# Redesigning a nanobody against a DUF3592 protein

The target is a DUF3592 domain-containing protein from a Betaproteobacteria bacterium.

Target sequence: MKRLIPLMLLPWIGYAISGEITKQYWFDGEVERMGNETRFSTLMVTYQQTIDPNKRVNCTVFNKNGKTIAGASKRSSAYIAHLSFKLKDKYRYQQVEVACE

Starting nanobody, numbered sequentially along the chain: QVQLVESGGRLVQTGGSLRLSCAASGDTSNIDLMGWFRQAPGKEREFVAAISSDALDIYYADSVAGRFTISRDNAKNTVALQMNSLKPEDTAIYYCAASALLRGGRIENYWGQGTQVTVSS

This is the structural model for those sequences.
Amino acid sequence: MKRLIPLMLLPWIGYAISGEITKQYWFDGEVERMGNETRFSTLMVTYQQTIDPNKRVNCTVFNKNGKTIAGASKRSSAYIAHLSFKLKDKYRYQQVEVACE
Amino acid sequence: QVQLVESGGRLVQTGGSLRLSCAASGDTSNIDLMGWFRQAPGKEREFVAAISSDALDIYYADSVAGRFTISRDNAKNTVALQMNSLKPEDTAIYYCAASALLRGGRIENYWGQGTQVTVSS
């Protein structure tokens, strides 16, 4: 099999995870104030895991076509990592997928 | 309807500290996230910090992590940003922002008018 399976077609692609995304927010209030001139919104993710209280968590954001659009790394405190991503505003209206390890 | 009023912006020296405050008034019961954005001249507005209503989720931009601390007082409906080890790159108008979850799952966003922070060399 030489064909890659798109990530979005495997709902359990995170099956090697020991944690989960417990919260996901868009903080995008600048759009209304600036009309259509803002280019970016902030996606905020809380990731909780049980392996290492200080684990360095790496998260990747994918668009609806499975293309990587952002990445971030944060060291956990008490098993929890809080990550933020600066994303083009158009991705707020698309179903993005976040995967963390 | 929510109104946000920032205070505390001023001129400070490199390496200095400054505390910004933001008071929310009006229908504040549905506010979930409060936080700060900033905009330097000629640059796009950027995220600085945010804090959830229960204060359990705290988010920082990489450029300010370890130097800035956000805190929230729900009894007073205020959010504060303690800024330490200030750099000239921190010079910007700082905007308080809030996100409210309304009936039917709608999210409504509110902004303050901004407070100027200037960090001199």
């Amino acid at each position: 099999m030489k064909r890659l399976i798109p990530l979005m077609l495997l709902p359990w692609i995170g099956y090697a995870i020991s944690g989960e995304i417990t919260k996901q927010y868009w903080f995008d209030g600048e759009v209304e104030r600036m009309g259509n001139e803002t280019r970016f919104s902030t996606l905020m993710v809380t990731y909780q895991q049980t392996i290492d209280p200080n684990k360095r968590v790496n998260c990747t954001v994918f668009n609806k076509n499975g293309k990587t659009i952002a990445g971030a790394s944060k060291r956990s405190s008490a098993y929890i990592a809080h990550l933020s991503f600066k994303l083009k505003d158009k991705y707020r209206y698309q179903q993005v997928e976040v995967a963390c390890e | 309807q929510v109104q946000l009023v920032e205070s505390g912006g001023r001129l400070v020296q490199t390496g200095g500290s400054l505390r910004l405050s933001c008071a929310a008034s009006g229908d504040t019961s549905n506010i979930d996230l409060m936080g700060w954005f900033r905009q330097a001249p000629g640059k796009e507005r950027e995220f600085v910090a945010a804090i959830s209503s229960d204060a359990l989720d705290i988010y920082y931009a990489d450029s300010v992590a370890g130097r800035f601390t956000i805190s929230r007082d729900n009894a007073k409906n205020t959010v504060a940003l303690q800024m330490n080890s200030l750099k000239p790159e921190d010079t910007a108008i700082y905007y308080c922002a809030a996100s409210a979850l309304l009936r039917g799952g709608r999210i409504e966003n509110y902004w303050g008018q901004g407070t100027q922070v200037t960090v001199s060399s």

Every structure and outcome here comes from computation, with no affinity measured.

## Step 1: Binder position 57

The binder's CDR2 residue Asp57 forms a salt bridge with target Lys23 and hydrogen bonds with target Thr46 and His82. Which way does predicted affinity move on changing aspartate 57 to serine?

Downward, and the model cannot place the variant confidently. Short, uncharged serine probably cannot sustain that network. The starting design remains the parent, the best so far, until a variant beats it.

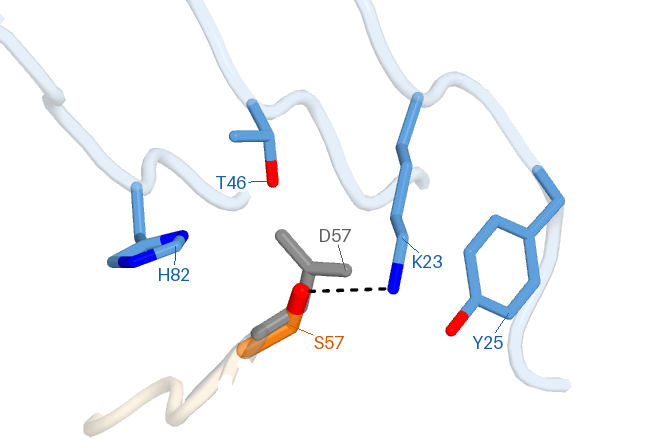
Aspartate 57 to serine near target Lys23, Tyr25, Thr46 and His82, with the old side chain gray, the new orange and the target blue. In every panel, a dashed line is a polar contact in that particular model; the description keeps to bonds found in a majority of the models.

## Step 2: Binder positions 58, 59 and 97

Ile58 grazes target His82. Tyr59 lies against target Tyr25, Met44, Val45 and His82 and hydrogen-bonds to Thr46, while Ala97 in CDR3 meets target Phe27. Might changing isoleucine 58 to leucine, tyrosine 59 to lysine and alanine 97 to arginine weaken binding?

Yes, much poorer binding is expected, and no reliable pose emerges. Two positive charges on largely nonpolar surface are plausible culprits, though neither is tested alone.

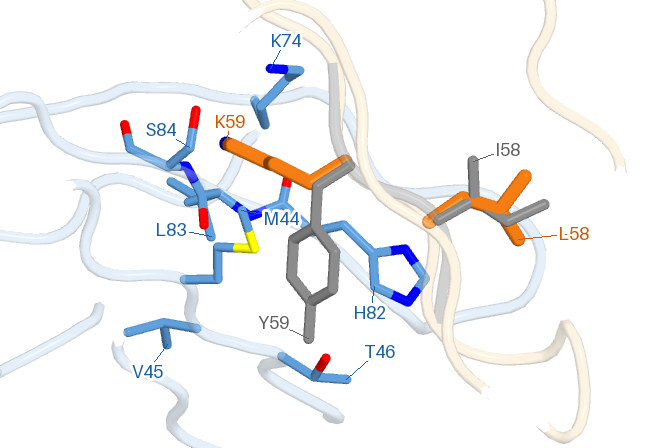
Tyrosine 59 to lysine and isoleucine 58 to leucine, overlaid on the parent's pose near target Met44, Val45, Thr46 and His82.

## Step 3: Binder positions 33 and 52

Leu33 in CDR1 rests on target Tyr25 and Phe27, and Ser52 in CDR2 brushes that tyrosine. Is changing leucine 33 to tyrosine with serine 52 to histidine affinity-enhancing, affinity-reducing or neutral?

Strongly affinity-reducing, by prediction. The docking becomes uncertain, perhaps because two added rings crowd the target's own.

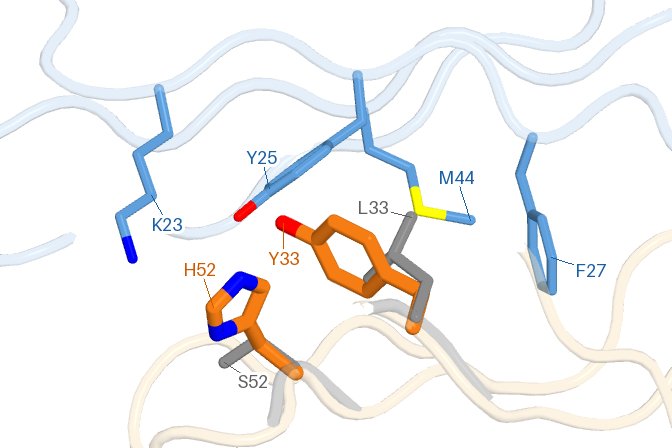
Leucine 33 to tyrosine and serine 52 to histidine, overlaid on the parent's pose near target Tyr25 and Phe27.

## Step 4: Binder position 58

Ile58 makes only glancing contact with target His82. Does changing isoleucine 58 to alanine favor or disfavor binding?

It favors predicted binding, and this variant becomes the parent. Ala58 stays just as peripheral, while binder Leu33 gains target Met44 and some framework contacts shift or disappear. The contacts do not clearly explain the gain.

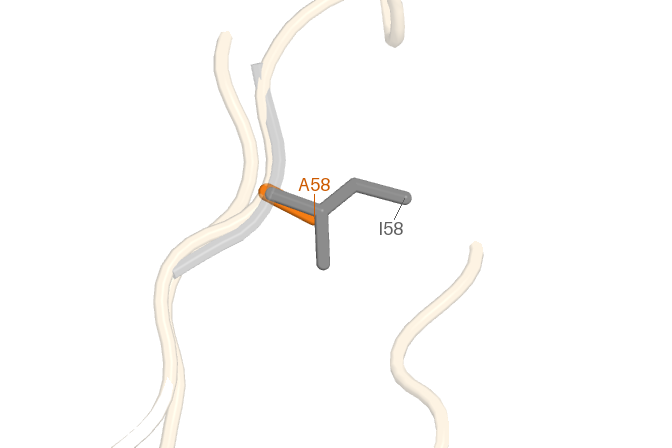
Isoleucine 58 to alanine, with no target residue close enough to be drawn.

## Step 5: Binder positions 32, 33 and 35

In CDR1, Asp32 skims target Tyr25, Gly35 skims target Phe27, and Leu33 covers both rings and target Met44. Is binding impaired by changing aspartate 32 to proline, leucine 33 to aspartate and glycine 35 to alanine?

Yes, severely, in the model. The pose shifts: Pro32 makes no lasting contact, Asp33 pairs with target Lys23, and Ala35 meets Phe27, which binder Phe47 and Ala50 both lose. A new salt bridge apparently cannot replace the nonpolar packing.

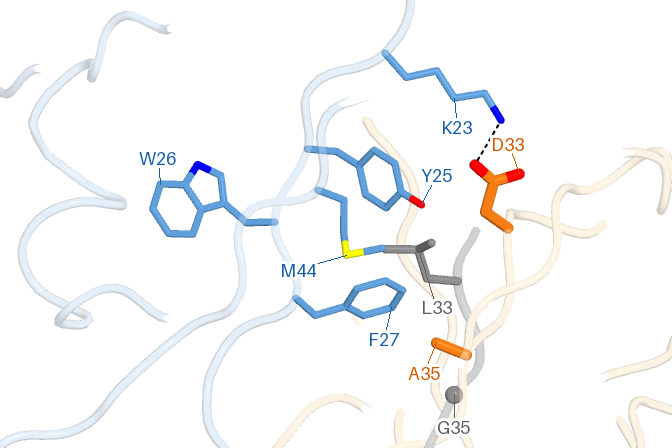
Leucine 33 to aspartate and glycine 35 to alanine near target Lys23, Tyr25 and Phe27.

## Step 6: Binder positions 33 and 50

Leu33 and CDR2's Ala50 both touch target Phe27 and Met44, with Leu33 also on Tyr25. Is binding enhanced by changing leucine 33 to phenylalanine and alanine 50 to leucine?

No, predicted binding is greatly diminished, with no trustworthy pose. Both replacements are hydrophobic but larger, suggesting that this patch has little spare room.

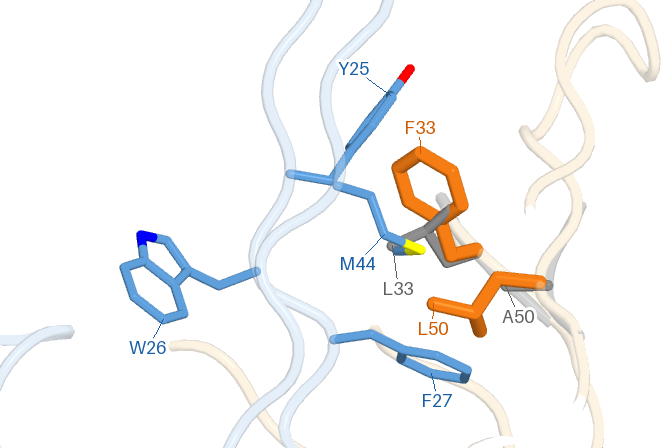
Leucine 33 to phenylalanine and alanine 50 to leucine, overlaid on the parent's pose near target Phe27 and Met44.

## Step 7: Binder positions 54 and 97

Asp54 in CDR2 forms a salt bridge with target Lys23, and Ala97 sits against target Phe27. Where does predicted affinity go on changing aspartate 54 to asparagine and alanine 97 to tyrosine?

Sharply downward, and the binder finds no convincing placement. The lost charge, the bulk beside Phe27, or both could be responsible.

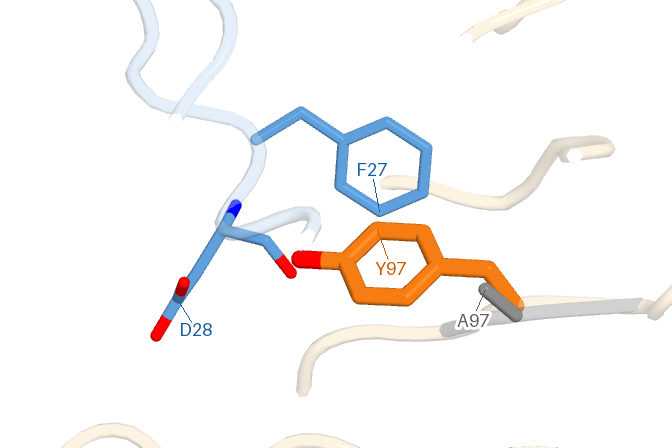
Alanine 97 to tyrosine, overlaid on the parent's pose near target Phe27 and Asp28.

## Step 8: Binder positions 35, 54 and 109

Gly35 just reaches target Phe27, Asp54 pairs with target Lys23, and CDR3's Asn109 now hydrogen-bonds to target Asp28. Might changing glycine 35 to phenylalanine, aspartate 54 to tyrosine and asparagine 109 to aspartate give poorer binding?

Yes, far poorer binding is expected, and the pose is unresolved. Crowding at Phe27, a missing salt bridge and repulsion from Asp28 may each contribute.

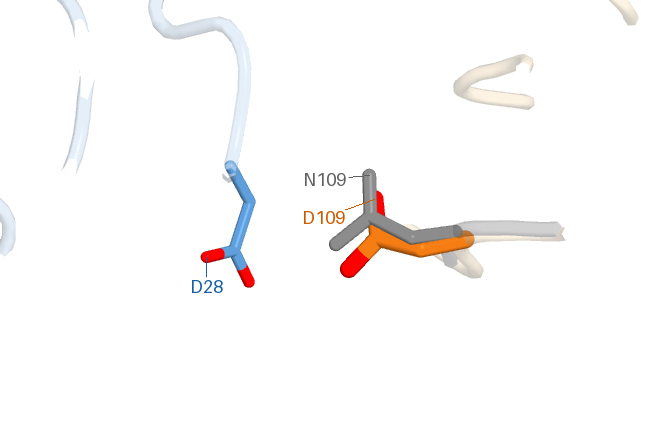
Asparagine 109 to aspartate, overlaid on the parent's pose beside target Asp28.

## Step 9: Binder positions 59 and 99

Tyr59 spans target Tyr25, Met44, Val45 and His82 and hydrogen-bonds to Thr46. Ser99 in CDR3 touches target Phe27. Does changing tyrosine 59 to tryptophan with serine 99 to glutamine count as affinity-enhancing, affinity-reducing or neutral?

Affinity-enhancing, as computed, so both substitutions enter the parent. Trp59 keeps the packing and hydrogen-bonds to the target's Val45 backbone instead. Gln99 keeps Phe27 and adds hydrogen bonds to target Asp28 and the Trp26 backbone. The broader ring and longer amide may both help, but their effects are not separated.

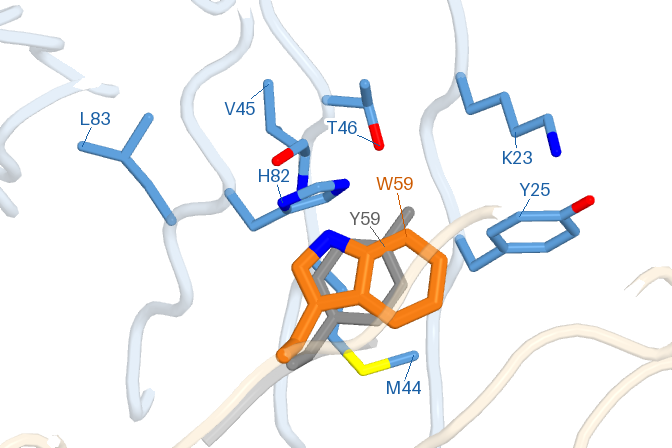
Tyrosine 59 to tryptophan among target Tyr25, Met44, Val45, Thr46 and His82.

## Step 10: Binder positions 35, 52 and 56

Gly35, Ser52 and Leu56 lightly touch target Phe27, Lys23 and His82, respectively. Is binding favored or disfavored by changing glycine 35 to serine, serine 52 to glycine and leucine 56 to isoleucine?

It is heavily disfavored in the prediction. Ser35 stays marginal, and Gly52 and Ile56 hold no contact. Binder Phe47 and Ala50 lose target Phe27, and binder Asp57 loses its bond to target Thr46. Lightly touching residues may therefore help seat their neighbors.

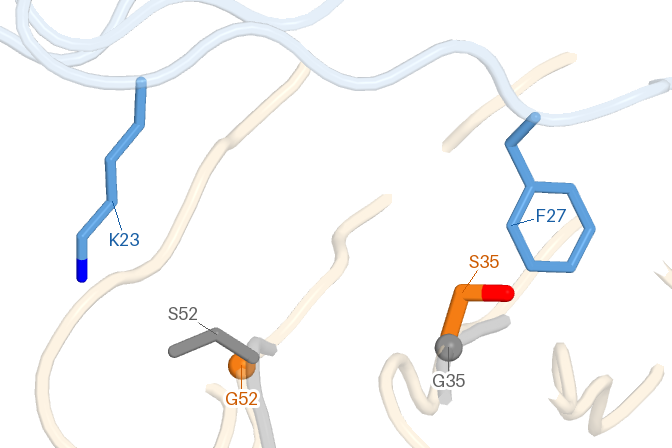
Glycine 35 to serine and serine 52 to glycine near target Lys23 and Phe27.

## Step 11: Binder positions 33 and 52

Leu33 nestles against target Tyr25, Phe27 and Met44, while Ser52 grazes target Lys23. Does changing leucine 33 to valine and serine 52 to glutamate impair binding?

Yes, the predicted loss is large, and no dependable pose remains. Valine may be too short, or glutamate unwelcome near the binder's own Asp54 and Asp57.

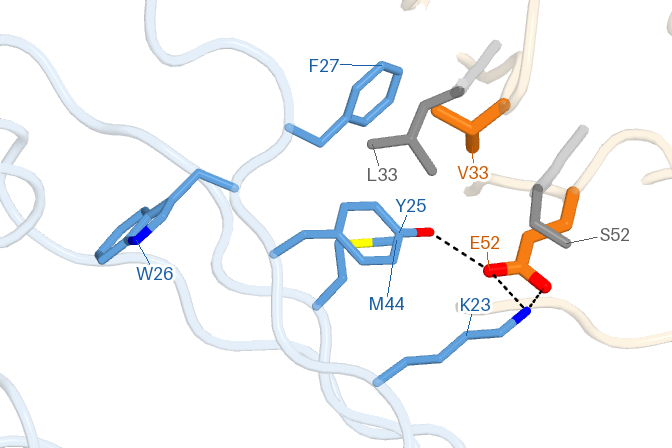
Leucine 33 to valine and serine 52 to glutamate near target Lys23, Tyr25, Phe27 and Met44.

## Step 12: Binder position 109

Asn109 hydrogen-bonds to target Asp28. Does changing asparagine 109 to glutamine enhance binding?

No, predicted binding is essentially unaltered, so the parent stays. Gln109 rests against Asp28 without that bond, while binder Gln99 gains one to Asp28's backbone, perhaps an even trade.

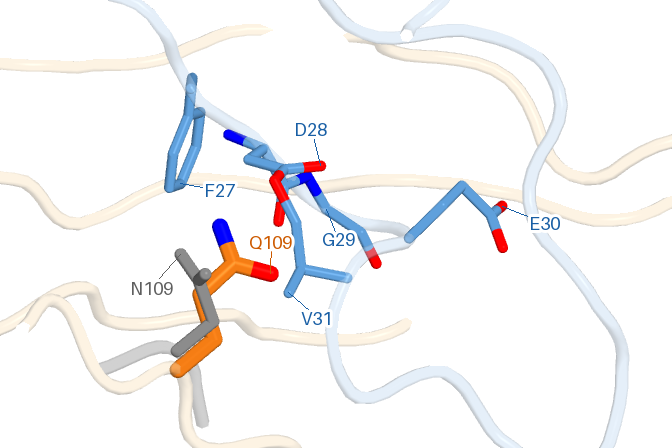
Asparagine 109 to glutamine near target Phe27, Asp28 and Gly29.

## Step 13: Binder positions 32, 52 and 109

Asp32 has no stable target contact, Ser52 brushes target Lys23, and Asn109 bonds to target Asp28. Which way does predicted affinity move on changing aspartate 32 to glutamate, serine 52 to isoleucine and asparagine 109 to glutamine?

Upward, and all three pass into the parent. Glu32 reaches target Tyr25, packing against it and forming a hydrogen bond. Ile52 leans on target Lys23 and Tyr25. Gln109 touches target Phe27 and Asp28 and bonds to the latter's backbone. Since Gln109 alone is neutral, the gain probably needs at least one of the other substitutions.

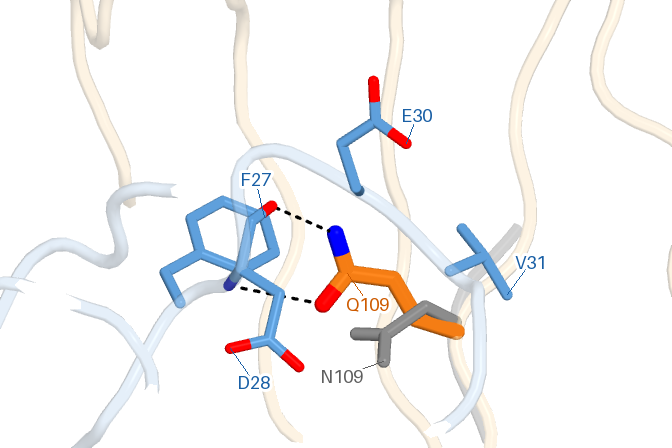
Asparagine 109 to glutamine beside target Phe27 and Asp28.

## Step 14: Binder position 52

Ile52 lies against target Lys23 and Tyr25. Might changing isoleucine 52 to tyrosine weaken binding?

Yes, poorer binding is expected. Tyr52 keeps both contacts and adds a hydrogen bond to Tyr25, but binder Glu32 loses that residue entirely, and binder Asp57 loses its bond to target Thr46. The ring seems to displace useful neighbors.

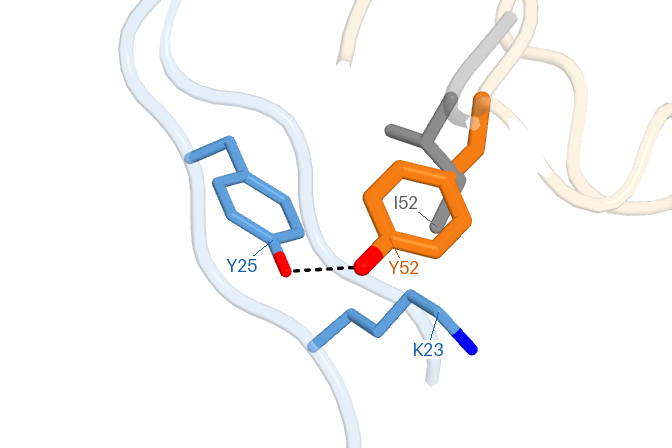
Isoleucine 52 to tyrosine beside target Lys23 and Tyr25.

## Step 15: Binder positions 33, 52 and 56

Leu33 covers target Tyr25, Phe27 and Met44, Ile52 meets target Lys23 and Tyr25, and Leu56 skims target His82. Is changing leucine 33 to methionine, isoleucine 52 to methionine and leucine 56 to glycine affinity-enhancing, affinity-reducing or neutral?

Markedly affinity-reducing, by prediction. Met33 keeps its partners, but Met52 holds only Tyr25 and Gly56 has no steady contact. Binder Glu32 loses Tyr25, and binder Asp54 loses its salt bridge, possibly because CDR2 loosens.

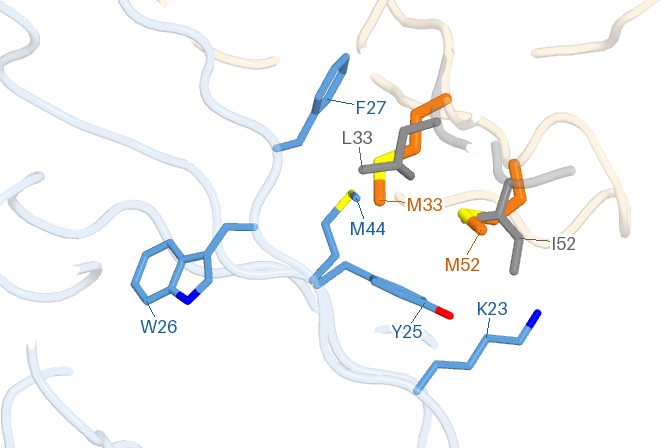
Leucine 33 and isoleucine 52, each to methionine, near target Lys23, Tyr25, Phe27 and Met44.

## Step 16: Binder position 52

Ile52 presses on target Lys23 and Tyr25. Does changing isoleucine 52 to serine favor or disfavor binding?

It does neither in the model, so the parent keeps isoleucine. Ser52 only grazes Lys23. Binder Glu32 loses its hydrogen bond to Tyr25, and binder Asp62 its salt bridge to target Lys74. Those bonds and isoleucine's packing appear dispensable here.

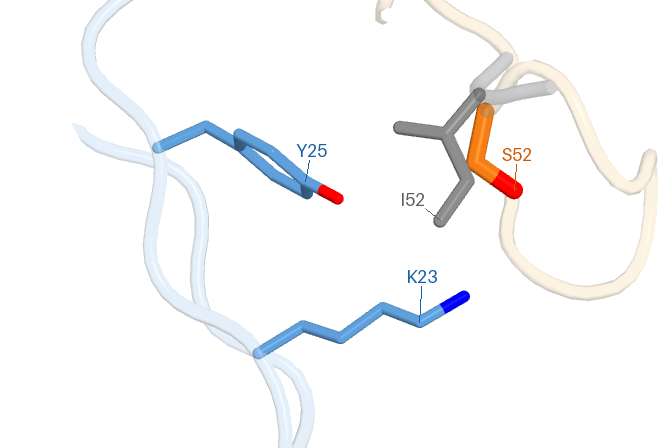
Isoleucine 52 to serine near target Lys23 and Tyr25.

## What the target wants

The best design comes from step 13 and carries Glu32, Ile52, Ala58, Trp59, Gln99 and Gln109. It has a confidently modelled interface and is predicted to bind far better than the starting nanobody.

Final sequence: QVQLVESGGRLVQTGGSLRLSCAASGDTSNIELMGWFRQAPGKEREFVAAIISDALDAWYADSVAGRFTISRDNAKNTVALQMNSLKPEDTAIYYCAAQALLRGGRIEQYWGQGTQVTVSS

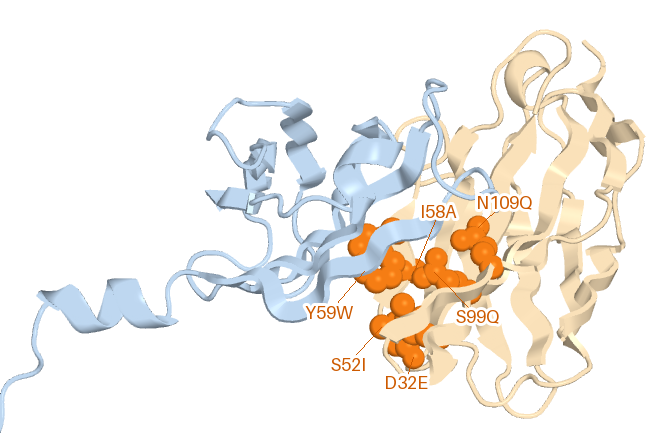
The final complex, with the target pale blue, the binder pale orange and side chains that differ from the start as orange spheres.

The predictions favor a snug nonpolar surface over target Tyr25, Phe27 and Met44, built from binder Leu33, Phe37, Phe47, Ala50 and Ala97, with a large aromatic at binder position 59. Around it, they favor Asp57, and probably Asp54, facing target Lys23, and neutral amides at binder positions 99 and 109 along target Trp26 to Asp28. On the binder's periphery, alanine is preferred to isoleucine at 58, glutamate at 32 can reach target Tyr25, and 52 accepts serine or isoleucine.

They disfavor serine at binder position 57 and tyrosine at 52. Every variant that replaces binder Leu33, Gly35 or Leu56, or enlarges Ala50 or Ala97, also fares much worse, although those substitutions always come in combination and none can be blamed alone.